# Tuning a minibinder against a RelE/ParE family toxin

The starting design is a 63-residue, three-helix minibinder modelled against a RelE/ParE family toxin from a type II toxin-antitoxin system of an unclassified Zunongwangia.

Starting design: SLEELEKEAQKDNEAFEKLAAKLAGEANPGGVSIYPLLVVIVKLVLAAMKNGNLSKLKKKKKQ

Target: MAFKILITTEAKVDIAEGVEWYEDKSAGLGEKFLQDLDLQLNYISRFPEHFQTRDTGFREIGLDKFPYVIVYVFKSNNVIILAVFNTYQDPTKKP

Folding the sequences together gives this model.
Amino acid sequence: MAFKILITTEAKVDIAEGVEWYEDKSAGLGEKFLQDLDLQLNYISRFPEHFQTRDTGFREIGLDKFPYVIVYVFKSNNVIILAVFNTYQDPTKKP
Amino acid sequence: SLEELEKEAQKDNEAFEKLAAKLAGEANPGGVSIYPLLVVIVKLVLAAMKNGNLSKLKKKKKQ
């Protein structure tokens, strides 16, 4: 049973910015970024509690081939995507 | 609050899900896979950013 993915406005902007950045680096790289993101989102839609909560109460799943993490919570049978954060950025800017 | 973010995301995602179903050529919006939803998100958010509409969206939805 897969749970519904709800993507916040902040996370939507994160995704779009990541795609644009990679596509500017190489044609087709933005699509590969989205494919990796899709794979991880499908995983947490089925196994939202596989990854442990941090002290903040938020969970993370890393992308396979890109230096990003998906920050999310599992609440009310929904997987709520809070951010898609580049791991080379200042970690204090993460939720 | 997290409750407020959840409620806003629920309403917002319904609209994006409907557009994703149309883009994928599916008749059943409840069966939309995640990838078409991501494509719609990227297309609409980037369009809003380039046209300045995103600052209005961020002001209402995010800030």
């Amino acid at each position: 049973m897969a749970f519904k993915i709800l993507i916040t406005t902040e996370a939507k902007v994160d995704i779009a910015e990541g795609v644009e950045w990679y596509e500017d680096k190489s044609a087709g790289l933005g699509e590969k970024f989205l494919q990796d993101l899709d794979l991880q989102l499908n995983y947490i839609s089925r196994f939202p509690e596989h990854f442990q909560t941090r002290d903040t109460g938020f969970r993370e799943i890393g992308l396979d081939k890109f230096p990003y993490v998906i920050v999310y919570v599992f609440k009310s049978n929904n997987v709520i995507i809070l951010a898609v954060f580049n791991t080379y950025q200042d970690p204090t800017k993460k939720p | 609050s997290l409750e407020e973010l959840e409620k806003e995301a629920q309403k917002d995602n319904e609209a994006f899900e409907k557009l994703a179903a149309k883009l994928a050529g599916e008749a059943n919006p409840g069966g939309v896979s995640i990838y078409p939803l991501l494509v719609v998100i990227v297309k609409l958010v980037l369009a809003a950013m380039k046209n300045g509409n995103l600052s209005k969206l961020k002001k209402k939805k995010k800030q």

Binder helix 1 lies along the target's strands, around target Leu6 and Ile7. Helix 2 sets hydrophobic side chains against the target's helices, and helix 3 reaches target Val13. Residues belong to the binder unless labelled as the target's.

All structures and changes in binding come from computation, not from experiment. Each round mutates the baseline, meaning the best design so far.

## Round 1

What do Gln10Val and Tyr35Phe do?

Result: Predicted affinity falls, and the baseline stays. Val10 only grazes target Leu6, which Gln10 rests against. Phe35 keeps tyrosine's contacts, while Ile34 loses target Asn42. The shorter reach at position 10 may matter, but neither mutation is tested alone.

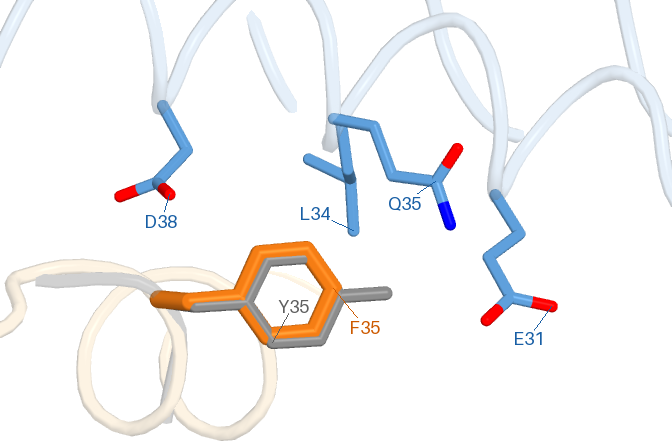
Tyr35Phe, with the old side chain gray, the new one orange, and target Glu31, Leu34, Gln35 and Asp38 blue. Each close-up shows one of several predicted models, with close polar atoms joined by dashes; the discussion ignores those that don't recur across predictions.

## Round 2

How do Asp12Ser and Leu19Ile fare?

Result: Predicted affinity rises, and both enter the baseline. Ser12 replaces a salt bridge to target Lys12 with a hydrogen bond, and Glu8 gains hydrogen bonds to target Thr9. Position 19 makes no consistent contact either way. The smaller serine may let helix 1 settle more favorably.

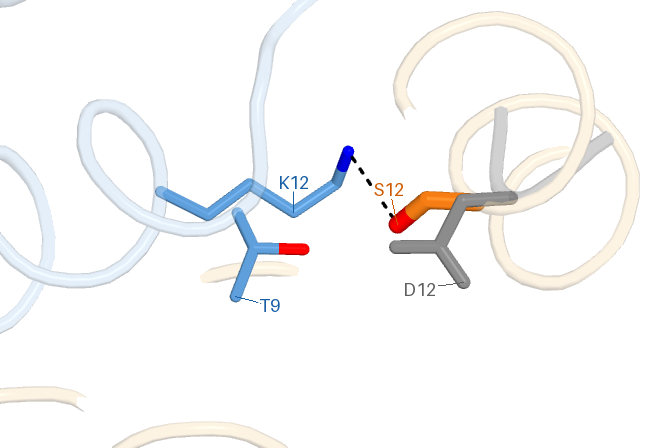
Asp12Ser with target Thr9 and Lys12.

## Round 3

What follows from Met49Lys and Lys61Met?

Result: Predicted affinity is much higher, and both are kept. Where Met49 merely touches target Glu17, Lys49 forms salt bridges with target Glu17 and Glu20. Met61 lies against target Thr9 and Lys12, whereas Lys61 has no regular partner. Lys58 also gains a salt bridge to target Glu10. Charge pairing and a better-seated helix 3 plausibly both contribute.

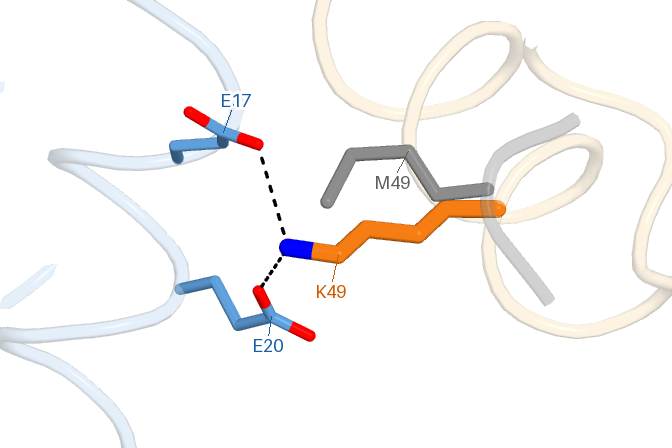
Met49Lys with target Glu17 and Glu20.

## Round 4

What happens with Ile34Gln and Leu46Phe?

Result: Predicted affinity falls sharply, so neither is kept. Gln34 gains a backbone hydrogen bond to target Asp38 but loses packing against target Asn42. Phe46 retains target Glu20 but loses target Ala16. A polar amide and a bulky ring may fit these surfaces less well than aliphatic side chains.

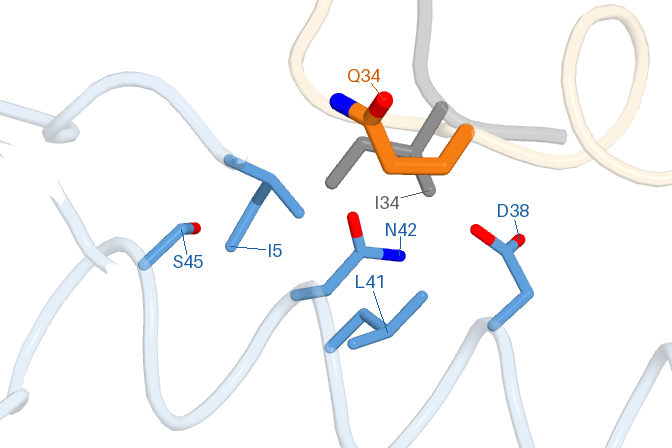
Ile34Gln with target Ile5, Asp38, Leu41, Asn42 and Ser45.

## Round 5

How does the design respond to Asn13Ile, Leu38Ile and Lys58Glu?

Result: Predicted affinity is far lower, and the baseline stands. The variant cannot be placed reliably, so only the old contacts offer clues. Isoleucine's side chain cannot replace Asn13's hydrogen bonds to the backbone of target Ile5 and Ile7, and Glu58 could repel target Glu10. Ile38 reshapes a side chain nestled against target Leu34, Leu37 and Leu41.

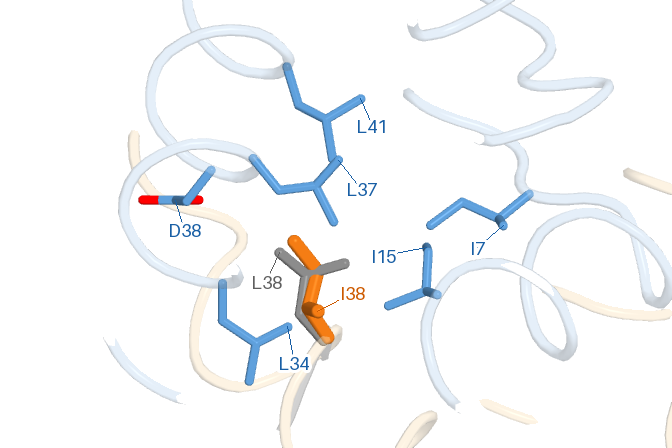
Leu38Ile with target Ile7, Ile15, Leu34, Leu37, Asp38 and Leu41.

## Round 6

What is the effect of Leu2Glu and Ile34Thr?

Result: The pair is expected to reduce affinity greatly and is dropped. Glu2 only brushes target Val73 and Lys75, where Leu2 packs, and Glu6 loses its salt bridge to that lysine. Thr34 hydrogen-bonds to target Asp38 and Asn42 but gives up target Leu41. The new polar bonds apparently do not repay these losses.

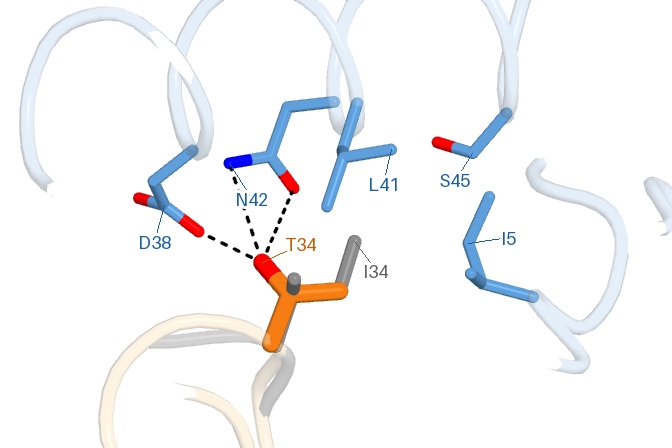
Ile34Thr with target Ile5, Asp38, Leu41, Asn42 and Ser45.

## Round 7

What if Ser12Asp and Met61Lys restore two starting residues?

Result: Predicted affinity falls steeply, so Ser12 and Met61 stay. Asp12 hydrogen-bonds to target Thr9 instead of target Lys12. Lys61 loses methionine's packing against both, and Lys58 loses its bridge to target Glu10. A loosened helix 3 is a plausible cause, though Asp12 may share responsibility.

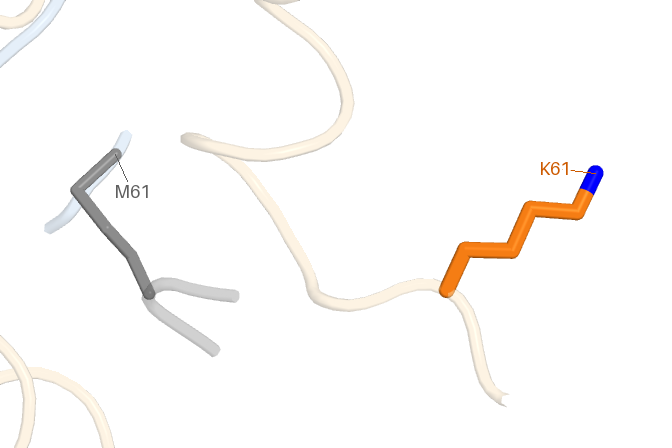
Met61Lys, with the old binder overlaid on the new pose and no target residue near enough to draw.

## Round 8

How do Leu2Tyr and Val39Tyr compare with the baseline?

Result: Predicted affinity is much lower, and both are discarded. Tyr2 leaves target Val73 and Lys75 for target Phe58, and the salt bridges to target Lys75 and Glu10 disappear. Position 39 just skims target Leu34 in either form. The ring may be too large for leucine's place.

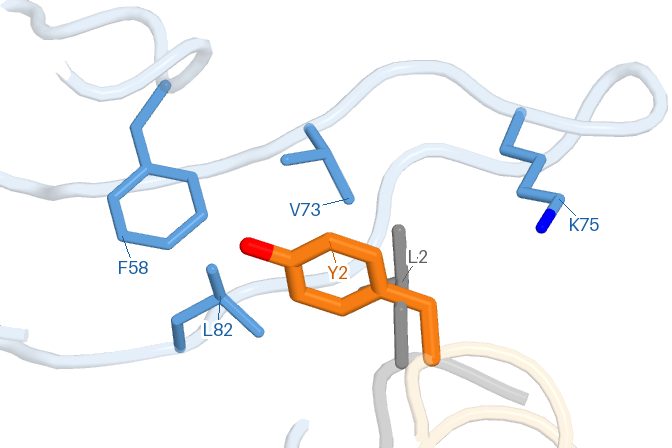
Leu2Tyr with target Phe58, Val73, Lys75 and Leu82.

## Round 9

What comes of Gly31Asp, Pro36Ala and Val45Ile?

Result: Together they are expected to enhance affinity, and all join the baseline. Ile45 keeps valine's contacts with target Val13 and Ala16 and adds target Lys12, which Met61 releases. Positions 31 and 36 have no lasting target contact before or after. The gain could reflect fuller packing, altered backbone preferences around helix 2, or both.

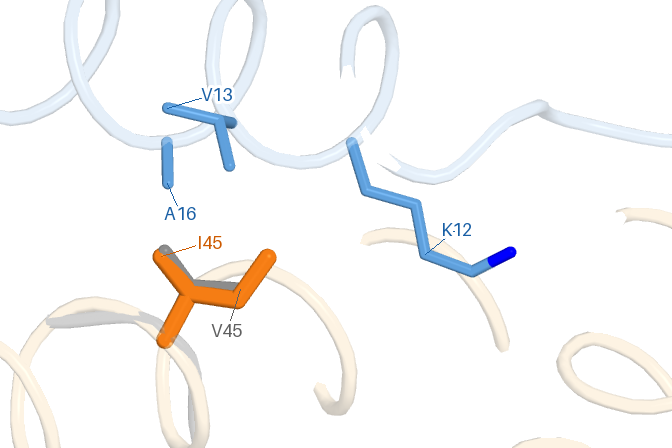
Val45Ile with target Lys12, Val13 and Ala16.

## Round 10

Where do Ala9Ile, Tyr35Leu and Leu38Ile lead?

Result: Predicted affinity is about the same, and the baseline holds. Ile9 and Ile38 keep their predecessors' partners, while Leu35 loses target Leu34 and Gln35. Elsewhere, gains such as Val42 meeting target Ile15 may offset losses. Ile38 is tolerated here, which suggests it was not the sole cause in round 5.

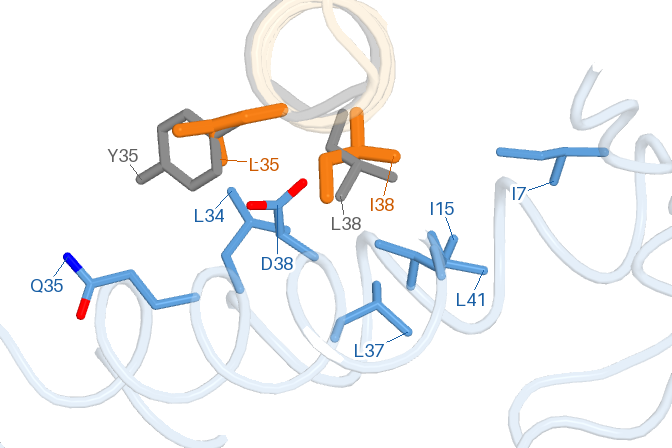
Leu38Ile and Tyr35Leu with target Ile7, Ile15, Leu34, Gln35, Leu37, Asp38 and Leu41.

## Round 11

What do Tyr35Arg and Leu44Gly do?

Result: Predicted affinity is essentially unchanged, and neither is adopted. Arg35 loses target Leu34 and Gln35 but preserves the packing and backbone hydrogen bond with target Asp38, so the ring seems dispensable. Neither residue at position 44 engages the target consistently.

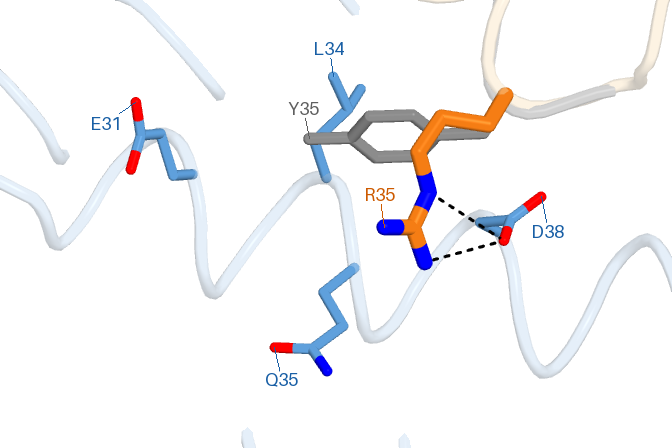
Tyr35Arg with target Glu31, Leu34, Gln35 and Asp38.

## Round 12

How do Glu6Asp, Ser12Ala and Gly30Asp fare?

Result: Predicted affinity falls, leaving the baseline in place. The shorter Asp6 keeps target Asn78 and Ile80 but loses the bridge to target Lys75. Ala12 holds target Lys12 through a backbone hydrogen bond, and Glu8 loses contacts with target Thr9. A new salt bridge from Asp30 to target Lys4 seems insufficient to compensate.

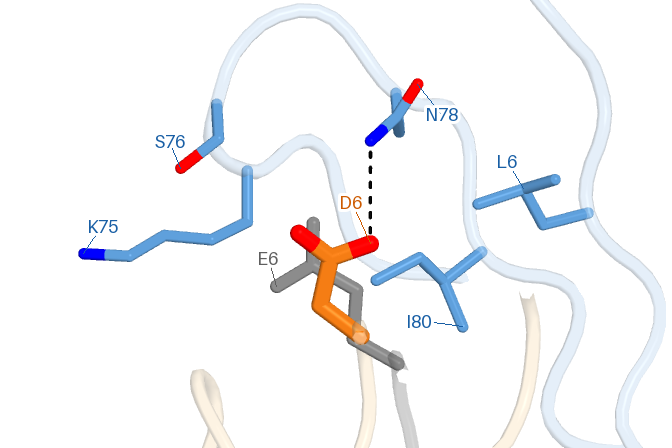
Glu6Asp with target Leu6, Lys75, Ser76, Asn78 and Ile80.

## Round 13

What happens with Gln10Met and Lys49Gln?

Result: The pair is expected to reduce affinity and is set aside. Met10 still rests on target Leu6. Neutral Gln49 trades the salt bridges to target Glu17 and Glu20 for a hydrogen bond to the former, making lost charge pairing the likelier explanation.

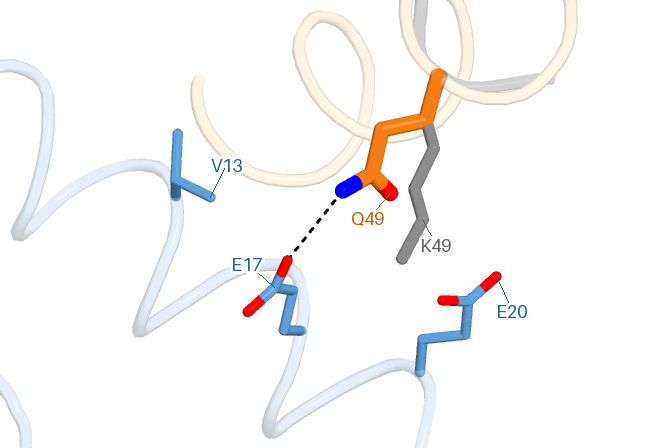
Lys49Gln with target Val13, Glu17 and Glu20.

## Round 14

What is the effect of Ile41Tyr and Met61Leu?

Result: Predicted affinity is lower, and neither is retained. Tyr41 keeps target Lys12 and adds target Ile7, while Leu61 touches target Thr9 as methionine does. The contacts do not explain the decline.

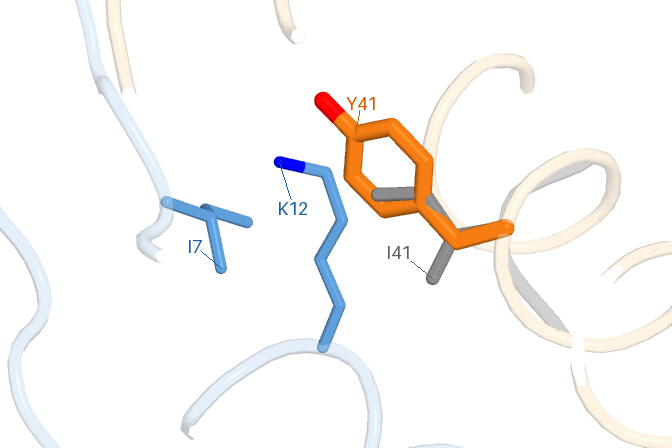
Ile41Tyr with target Ile7 and Lys12.

## Round 15

What if Tyr35Arg comes with Glu26Ile?

Result: Predicted affinity stays roughly level, and the baseline remains. Arg35 keeps target Asp38 and this time forms a salt bridge with target Glu31, while Val42 loses target Leu34. Position 26 has no stable target partner in either form. The bridge may add little or be offset by lost packing.

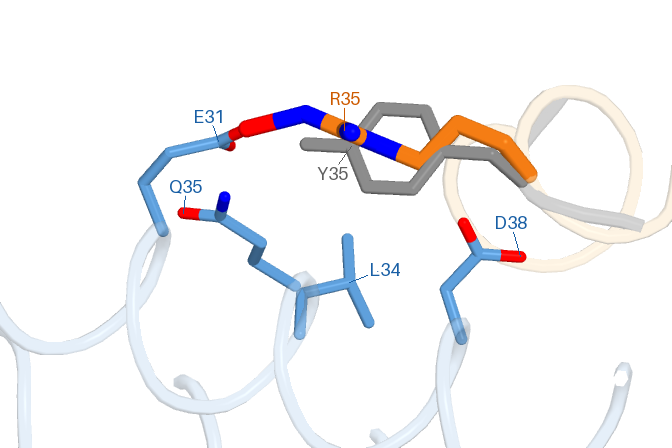
Tyr35Arg with target Glu31, Leu34, Gln35 and Asp38.

## Round 16

What follows from Phe16Leu, Leu38Gln and Lys49Tyr?

Result: Predicted affinity falls greatly, and none is kept. No dependable binding arrangement emerges. Judging from the baseline, Gln38 would put a polar group among target Leu34, Leu37 and Leu41, Tyr49 would forfeit lysine's salt bridges, and Leu16 might cover target Lys12 less well.

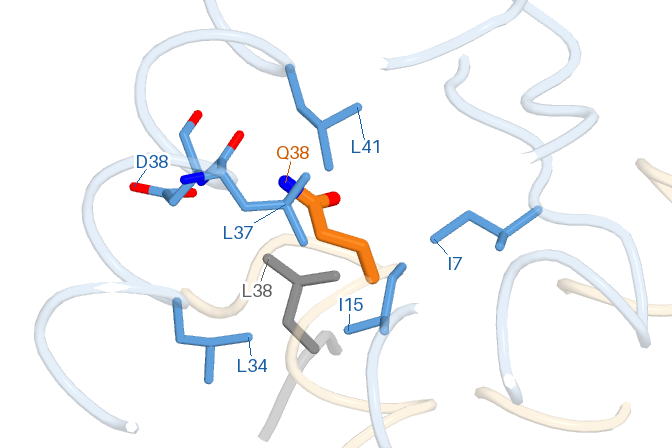
Leu38Gln overlaid on the earlier design's pose, with target Ile7, Ile15, Leu34, Leu37, Asp38 and Leu41.

## What this target wants

The best design comes from round 9, with predicted affinity far above the start. It carries Asp12Ser, Leu19Ile, Gly31Asp, Pro36Ala, Val45Ile, Met49Lys and Lys61Met.

Final design: SLEELEKEAQKSNEAFEKIAAKLAGEANPGDVSIYALLVVIVKLILAAKKNGNLSKLKKKMKQ

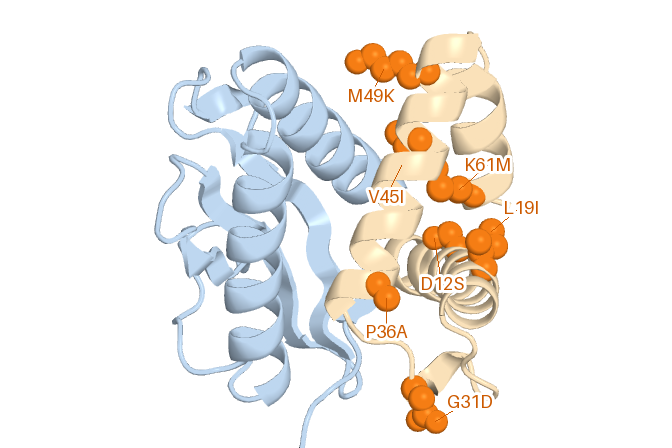
The final complex, with the target pale blue, the binder pale orange and side chains that differ from the start as orange spheres.

Because mutations always came in groups, preferences at single positions are inferences.

On helix 1, the predictions favor Leu2 against target Val73, Glu6 long enough to reach target Lys75, a small polar Ser12, and Asn13 hydrogen-bonded to the target's strand backbone.

On helix 2, they favor aliphatic side chains at 34, 38, 41, 45 and 46, with positive Lys49 facing target Glu17 and Glu20. Position 35 appears more permissive, accepting leucine or arginine. On helix 3, they favor Lys58 paired with target Glu10 and Met61 against target Thr9.

The predictions disfavor polar replacements at 2, 34 and 38, aromatic rings at 2, 41 and 46, and loss of positive charge at 49 or 58.